# Tuning a nanobody against a response regulator receiver domain

The starting design was a 112-residue nanobody modelled against a response regulator receiver domain protein from Planctomycetes bacterium Pan216.

Target: MSHWILVVDHQPRSRHLLREELERDFHVVAPESGRAARRLLEDMIFDLAIIDMRLPDVNVPEWLDDIGDHTAFFALADEGELVSASHILLDALHYGAERVFEKNVPAHYILDSVRAYFESDCFADRQACRKVPMRFVQKHAACV

Starting nanobody: EVQLVESGGGLVQAGGSLRLSCVASGITYELYAMAWYRQPPGNERDWVATIVDPNTRYADSVKGRFTVSRDNAKNTLYLQMNSLEPEDTATYYCWDIERDIWGQGTLVTVSS

Predicted complex (target, then binder):
């Protein structure tokens, strides 16, 4: 059974390189926009998302907070003018990223990490749960 | 300007079949990641199927009855719909996922 991966990166070259690397082993969907990616997570189940922390059309921290632990994700970041890649990636870990990468790493390094993740106990535990698309997840604020 | 145009909708009796087409007009480009959605009357748009060549994924309500496919030489996406039920009545849309472009839809009506 081959896994489904959502790749969210607005920069065409990096998105294309990552898709090419991953699609040999996995089913990859790589929308050009964050808006399309949000729709996909509302309507489909992905085994992993790989999300650029900077998207022009989506507030990524807010979106990651909405995702919570519904969909496992890896985060990508470039060095910013005001904020280093290290700070951005630490924020992604706070939002629950399974792995974080600078975007300048070779795509095969990300592929190897994806393979390792799918072999991990963490992924196996997620597979044991029944999954539904995000739009069907009931918000439950009460605890007893 | 790129447009997606659906066709093949119509009126069909329950148990029947239809084949929908979605043609990209205006340019030749790869239809790499595409989806079908449907909007039943008075309801929200629902996911039907996704194709990331050659891989496909279906909503549970249509598994085994619907087949998505494509012909890259013709820039055309297809949805073969078999064993149609009245619940399949909807306007069907194709979506170019990567470019975030939608067609205008084609109406399918399934009578009992």

Numbering runs sequentially along each chain, not by an antibody scheme. All structures and binding effects here were computed, not measured.

The nanobody's CDR2 lay against the target's Trp4 and His27, while framework residues Tyr37 and Trp47 met the target's Asp43. CDR1 reached the target's Arg19 and Glu23 through Tyr32. In CDR3, Trp95 rested on a target helix, and Glu98 and Asp100 formed salt bridges with the target's Arg19 and Arg35.

Each step mutated the reference, meaning the best design so far, and was compared with it.

## Step 1: V52Y

V52Y in CDR2 made the nanobody less likely to bind, by the model. Val52 had packed against the target's Trp4, whereas the tyrosine version could not be placed reliably. An aromatic ring may have been too bulky here.

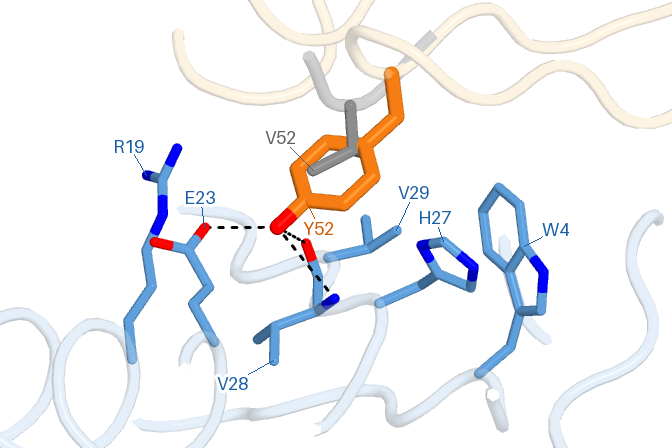
V52Y near the target's Trp4 and His27, with the old side chain gray, the new one orange and target residues blue. In every panel, a dashed line is a polar contact in that particular model; the text follows the consensus of the predictions, so the two can differ.

## Step 2: P54T

P54T was far superior by the score and became the reference. Neither proline nor threonine kept a steady hold on the target, so their contacts did not explain the gain. Removing proline's backbone constraint may have let CDR2 settle differently.

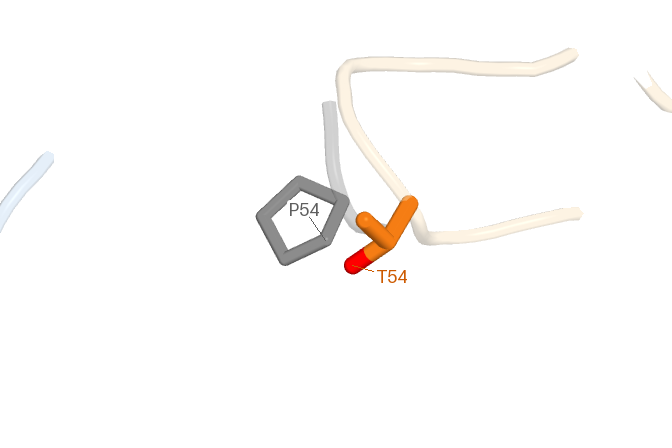
P54T, with no target residue close enough to be drawn.

## Step 3: W95F

With W95F, the design was inferior by the score. Trp95 in CDR3 had covered the target's Ala36, Arg39 and Leu40, but phenylalanine only grazed Arg39. The nanobody's Asp100 also lost a hydrogen bond to the target's Ser33. The smaller ring was probably unable to span this helical surface.

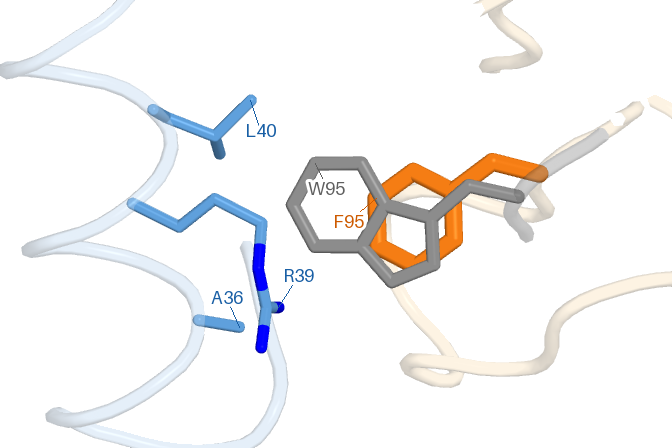
W95F beside the target's Ala36, Arg39 and Leu40.

## Step 4: N55D

N55D left the score about level, and Asn55 stayed. Both side chains packed against the target's Trp4 and His27 and hydrogen-bonded to His27. Aspartate added a hydrogen bond to Trp4, which the nanobody's Thr50 now also touched, but its Tyr32 lost one to the target's Glu23. These changes may have cancelled out.

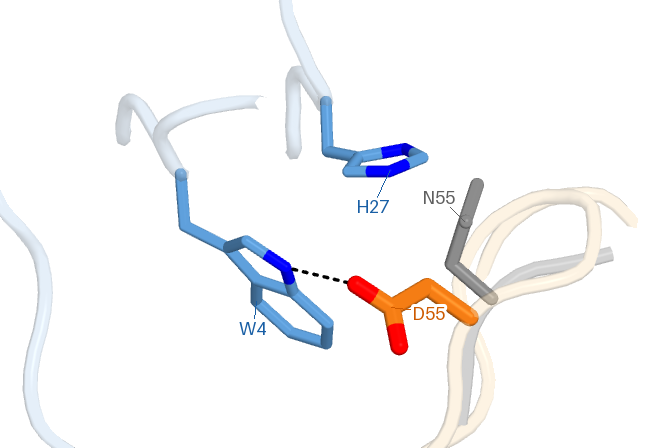
N55D beside the target's Trp4 and His27.

## Step 5: R57K

After R57K, the nanobody was about as likely to bind, by the model, and the reference stood. Lysine kept arginine's packing on the target's Trp4 and its hydrogen bond to the Ile45 backbone, and also reached Met44. Either long, positive side chain seemed to serve in this part of CDR2.

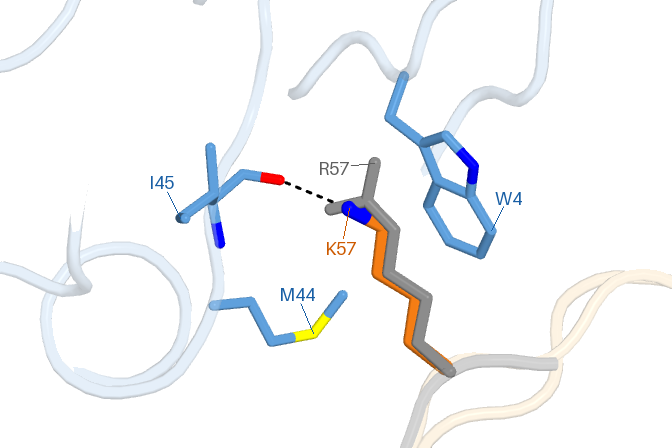
R57K with the target's Trp4, Met44 and Ile45.

## Step 6: D100Y

D100Y proved far inferior by the score. Asp100 had hydrogen-bonded to the target's Ser33 and leaned on Ala36, while tyrosine left the pose uncertain. A small acid plausibly suited this spot near the target's positive Arg35 better than a large neutral ring.

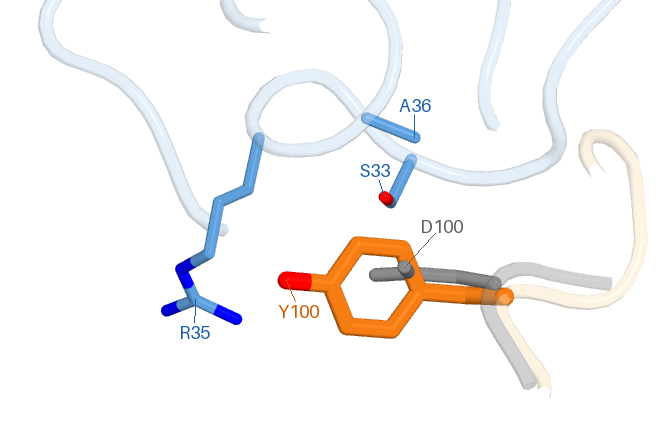
D100Y near the target's Ser33, Arg35 and Ala36.

## Step 7: E98N

The model rated E98N much less likely to bind. Glu98 had formed a salt bridge with the target's Arg19, packed against Ala30 and Pro31, and hydrogen-bonded to the backbones of Ala30 and Glu32. With neutral asparagine, which cannot form a salt bridge, no dependable pose emerged.

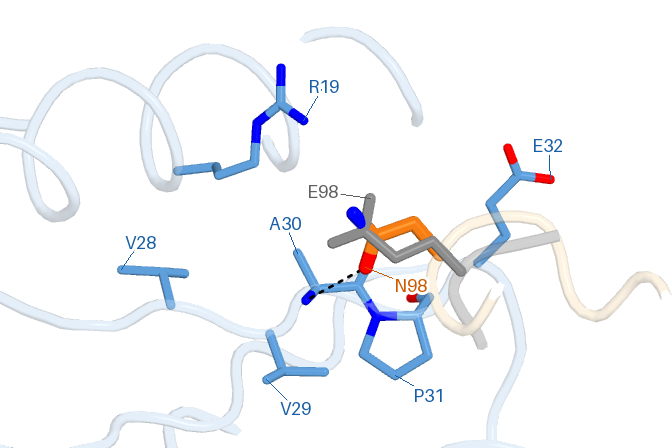
E98N near the target's Arg19 and the loop from Ala30 to Glu32.

## Step 8: E98K

E98K was inferior by the score. Lysine kept the backbone hydrogen bond to the target's Glu32 and packed against it, but gave up Arg19, Ala30 and Pro31. Elsewhere, the nanobody's Arg57 gained contact with the target's Met44. A positive charge was presumably a poor match for Arg19, though the contacts did not explain why asparagine had fared worse.

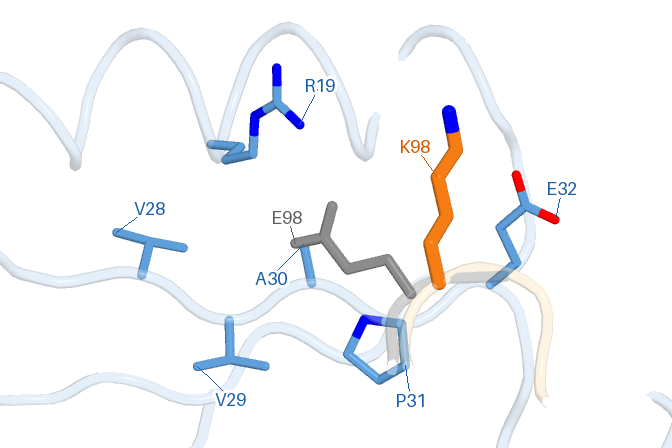
E98K with the target's Arg19, Ala30, Pro31 and Glu32.

## Step 9: T50V

T50V made no real difference to the score and was not kept. Thr50 in CDR2 had packed against the target's Met44, and the similarly shaped valine touched both Met44 and Trp4. The threonine hydroxyl appeared dispensable.

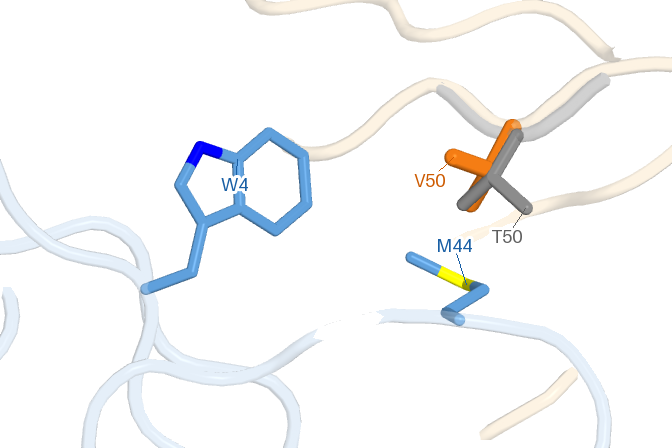
T50V beside the target's Trp4 and Met44.

## Step 10: E98M

Binding became less likely with E98M, according to the model. Methionine packed against the target's Arg19 and Ala30 and kept the backbone link to Glu32, but lost the salt bridge, the Ala30 hydrogen bond and the Pro31 contact. Length without negative charge was evidently not enough.

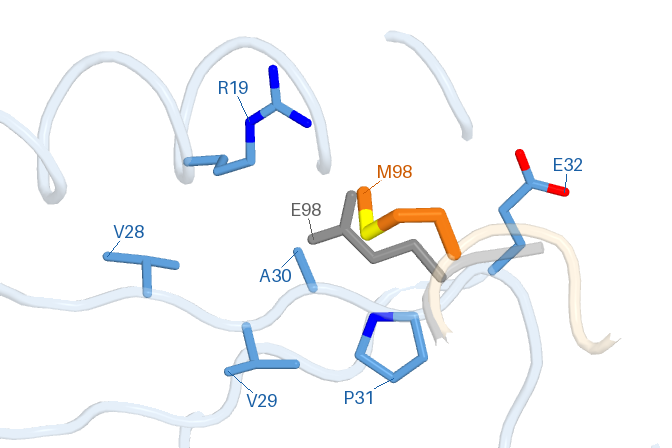
E98M near the target's Arg19, Ala30 and Glu32.

## Step 11: D53R and R57K

Together, D53R and R57K were superior by the score, and both entered the reference. Asp53 had made no lasting contact, whereas arginine formed a salt bridge with the target's Glu23. Lys57 repeated its contacts from step 5. In CDR3, Ile97 gained packing on the target's Val29, while Glu98 let go of Ala30 and Pro31.

Since R57K alone had been neutral, D53R probably drove the gain by placing a positive charge opposite Glu23.

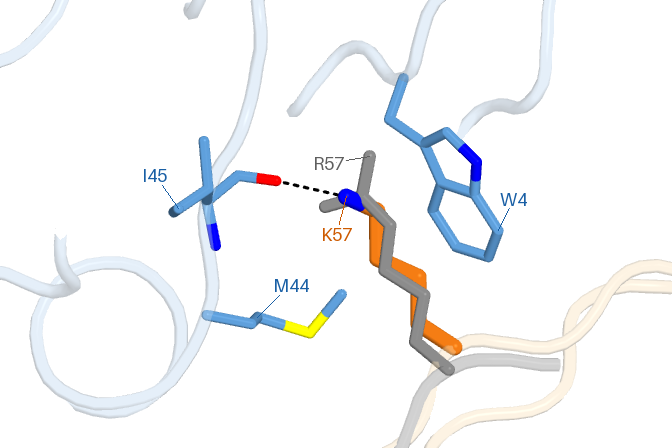
The R57K mutation with the target's Trp4, Met44 and Ile45.

## Step 12: Y32N and E98N

Pairing Y32N with E98N made the design far less likely to bind, by the model. Tyr32 had packed on the target's Arg19 and hydrogen-bonded to Glu23 and the Val28 backbone, while Glu98 had paired with Arg19. The double mutant had no trustworthy pose. E98N had already been very costly alone, so the share due to Y32N remained unknown.

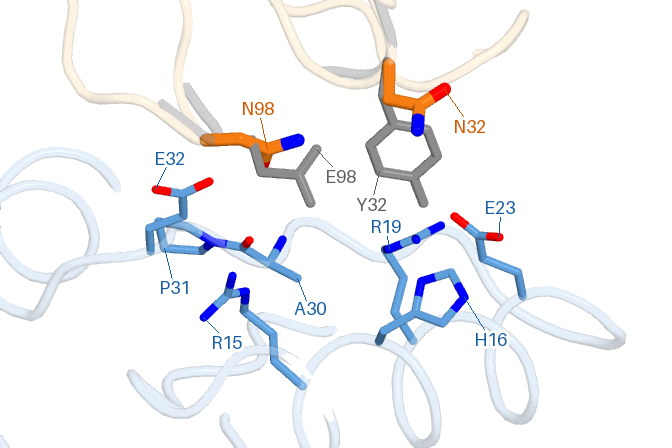
Y32N and E98N near the target's Arg19, Glu23 and Glu32.

## Step 13: R99S

R99S was roughly equivalent by the score, and Arg99 remained. Arginine and serine each only brushed the target's Glu32, suggesting that this CDR3 side chain contributed little.

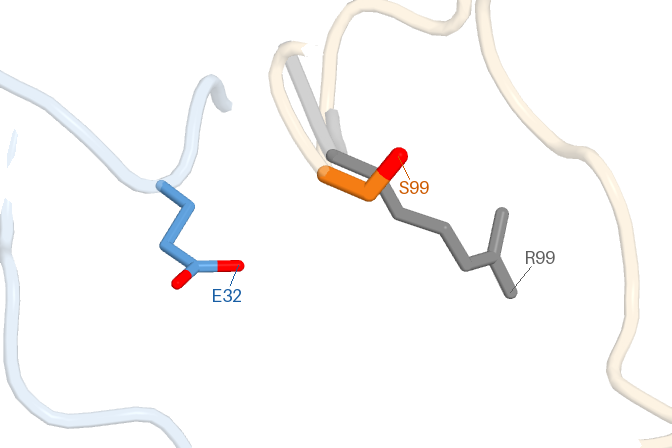
R99S beside the target's Glu32.

## Step 14: E98D

By the model, E98D was more likely to bind, and it was carried forward. Aspartate kept the backbone hydrogen bond to the target's Glu32, but the Arg19 salt bridge was absent in this structure, and the nanobody's Ile97 lost contact with the target's Val29. The contacts therefore did not account for the gain. Aspartate did preserve the negative charge that asparagine, lysine and methionine had lacked.

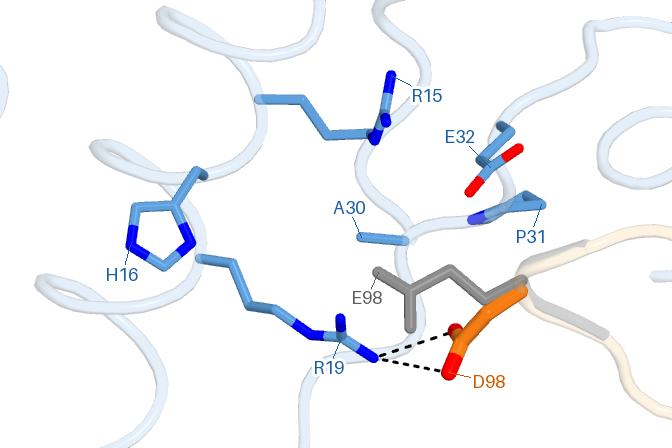
E98D near the target's Arg19, Pro31 and Glu32.

## Step 15: V52F

V52F came out far inferior by the score. Phenylalanine touched the target's His27 and Val28 as well as Trp4, valine's only partner, so wider contact did not mean a better design. As with tyrosine, the ring may have crowded CDR2 against the target.

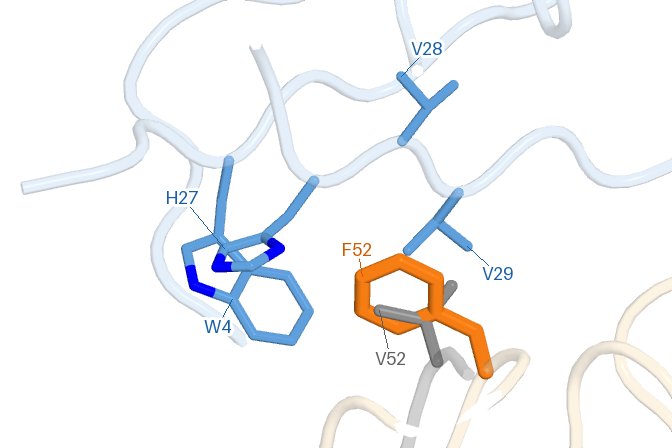
V52F among the target's Trp4, His27 and Val28.

## Step 16: R53G and D98E

The combination of R53G and D98E was much less likely to bind, by the model. Glycine gave up the salt bridge to the target's Glu23, while Glu98 restored the one to Arg19 and kept its backbone link to Glu32. Both mutations removed residues associated with earlier gains, so both may have contributed.

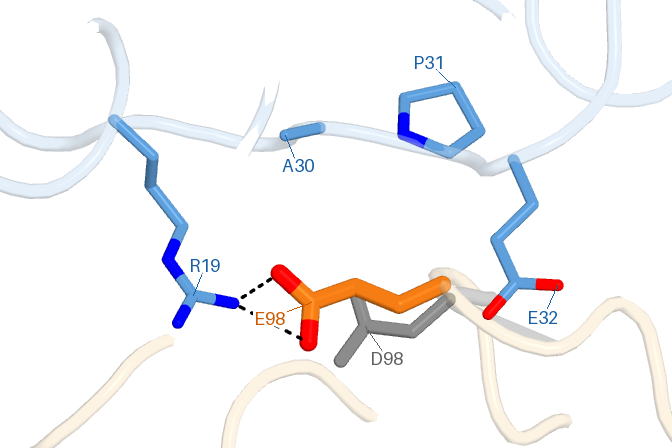
The D98E mutation near the target's Arg19 and Glu32.

## Step 17: N55G

N55G was superior by the score and became the reference. Asn55 had packed against and hydrogen-bonded to the target's His27, while glycine only skimmed His27 and Trp4. Its CDR2 neighbours took over: Val52 packed on His27, and Thr54 hydrogen-bonded to it through both backbone and side chain, although Lys57 lost its bond to the target's Ile45 backbone. Glycine may have given the loop room and flexibility that asparagine and aspartate did not.

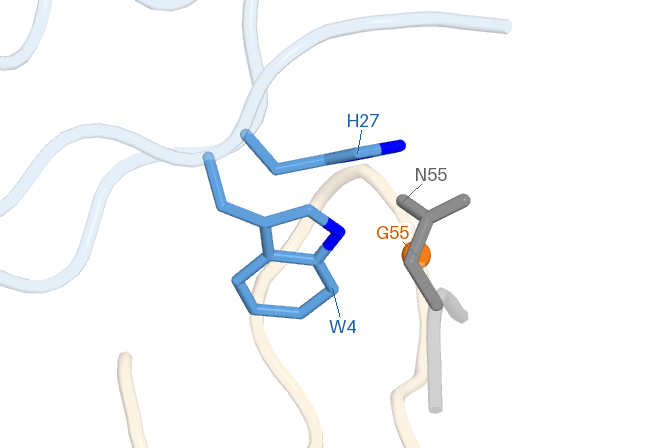
N55G beside the target's Trp4 and His27.

## The final design

The best design overall carried D53R, P54T, N55G, R57K and E98D. It was far superior to the start by the score, with a confidently predicted interface.

Final nanobody: EVQLVESGGGLVQAGGSLRLSCVASGITYELYAMAWYRQPPGNERDWVATIVRTGTKYADSVKGRFTVSRDNAKNTLYLQMNSLEPEDTATYYCWDIDRDIWGQGTLVTVSS

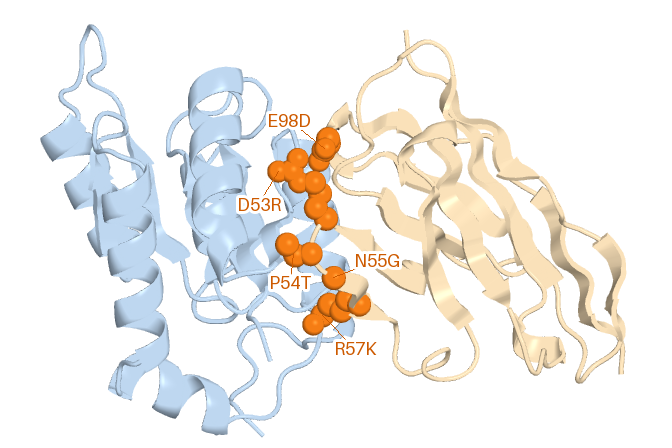
The final complex, with the target pale blue, the nanobody pale orange and side chains that differ from the start as orange spheres.

In this structure, the nanobody's Asp98 did form a salt bridge with the target's Arg19. Framework residues Glu44 and Asp46 also paired with the target's Arg135.

## What this target wants from a binder

The predictions favored matched charges. Nanobody position 98, facing the target's Arg19, did best with an acid, preferably aspartate. Asp100 suited the target's Ser33 and Arg35, and Arg53 suited its Glu23, despite lying near the like-charged Arg19.

For packing, they favored the broad ring of Trp95 on the target's Ala36, Arg39 and Leu40, and a compact Val52 against its Trp4. CDR2 did best around the target's His27 with threonine at 54 and glycine at 55. Positions 50, 57 and 99 each tolerated the substitution tried. The nanobody's Tyr37, Trp47, Ile97 and Trp102 also supported the modelled interface but were never varied, and Tyr32 was never changed alone.

The predictions argued against aromatic rings at 52, tyrosine at 100, a smaller ring at 95, and neutral or positive side chains at 98.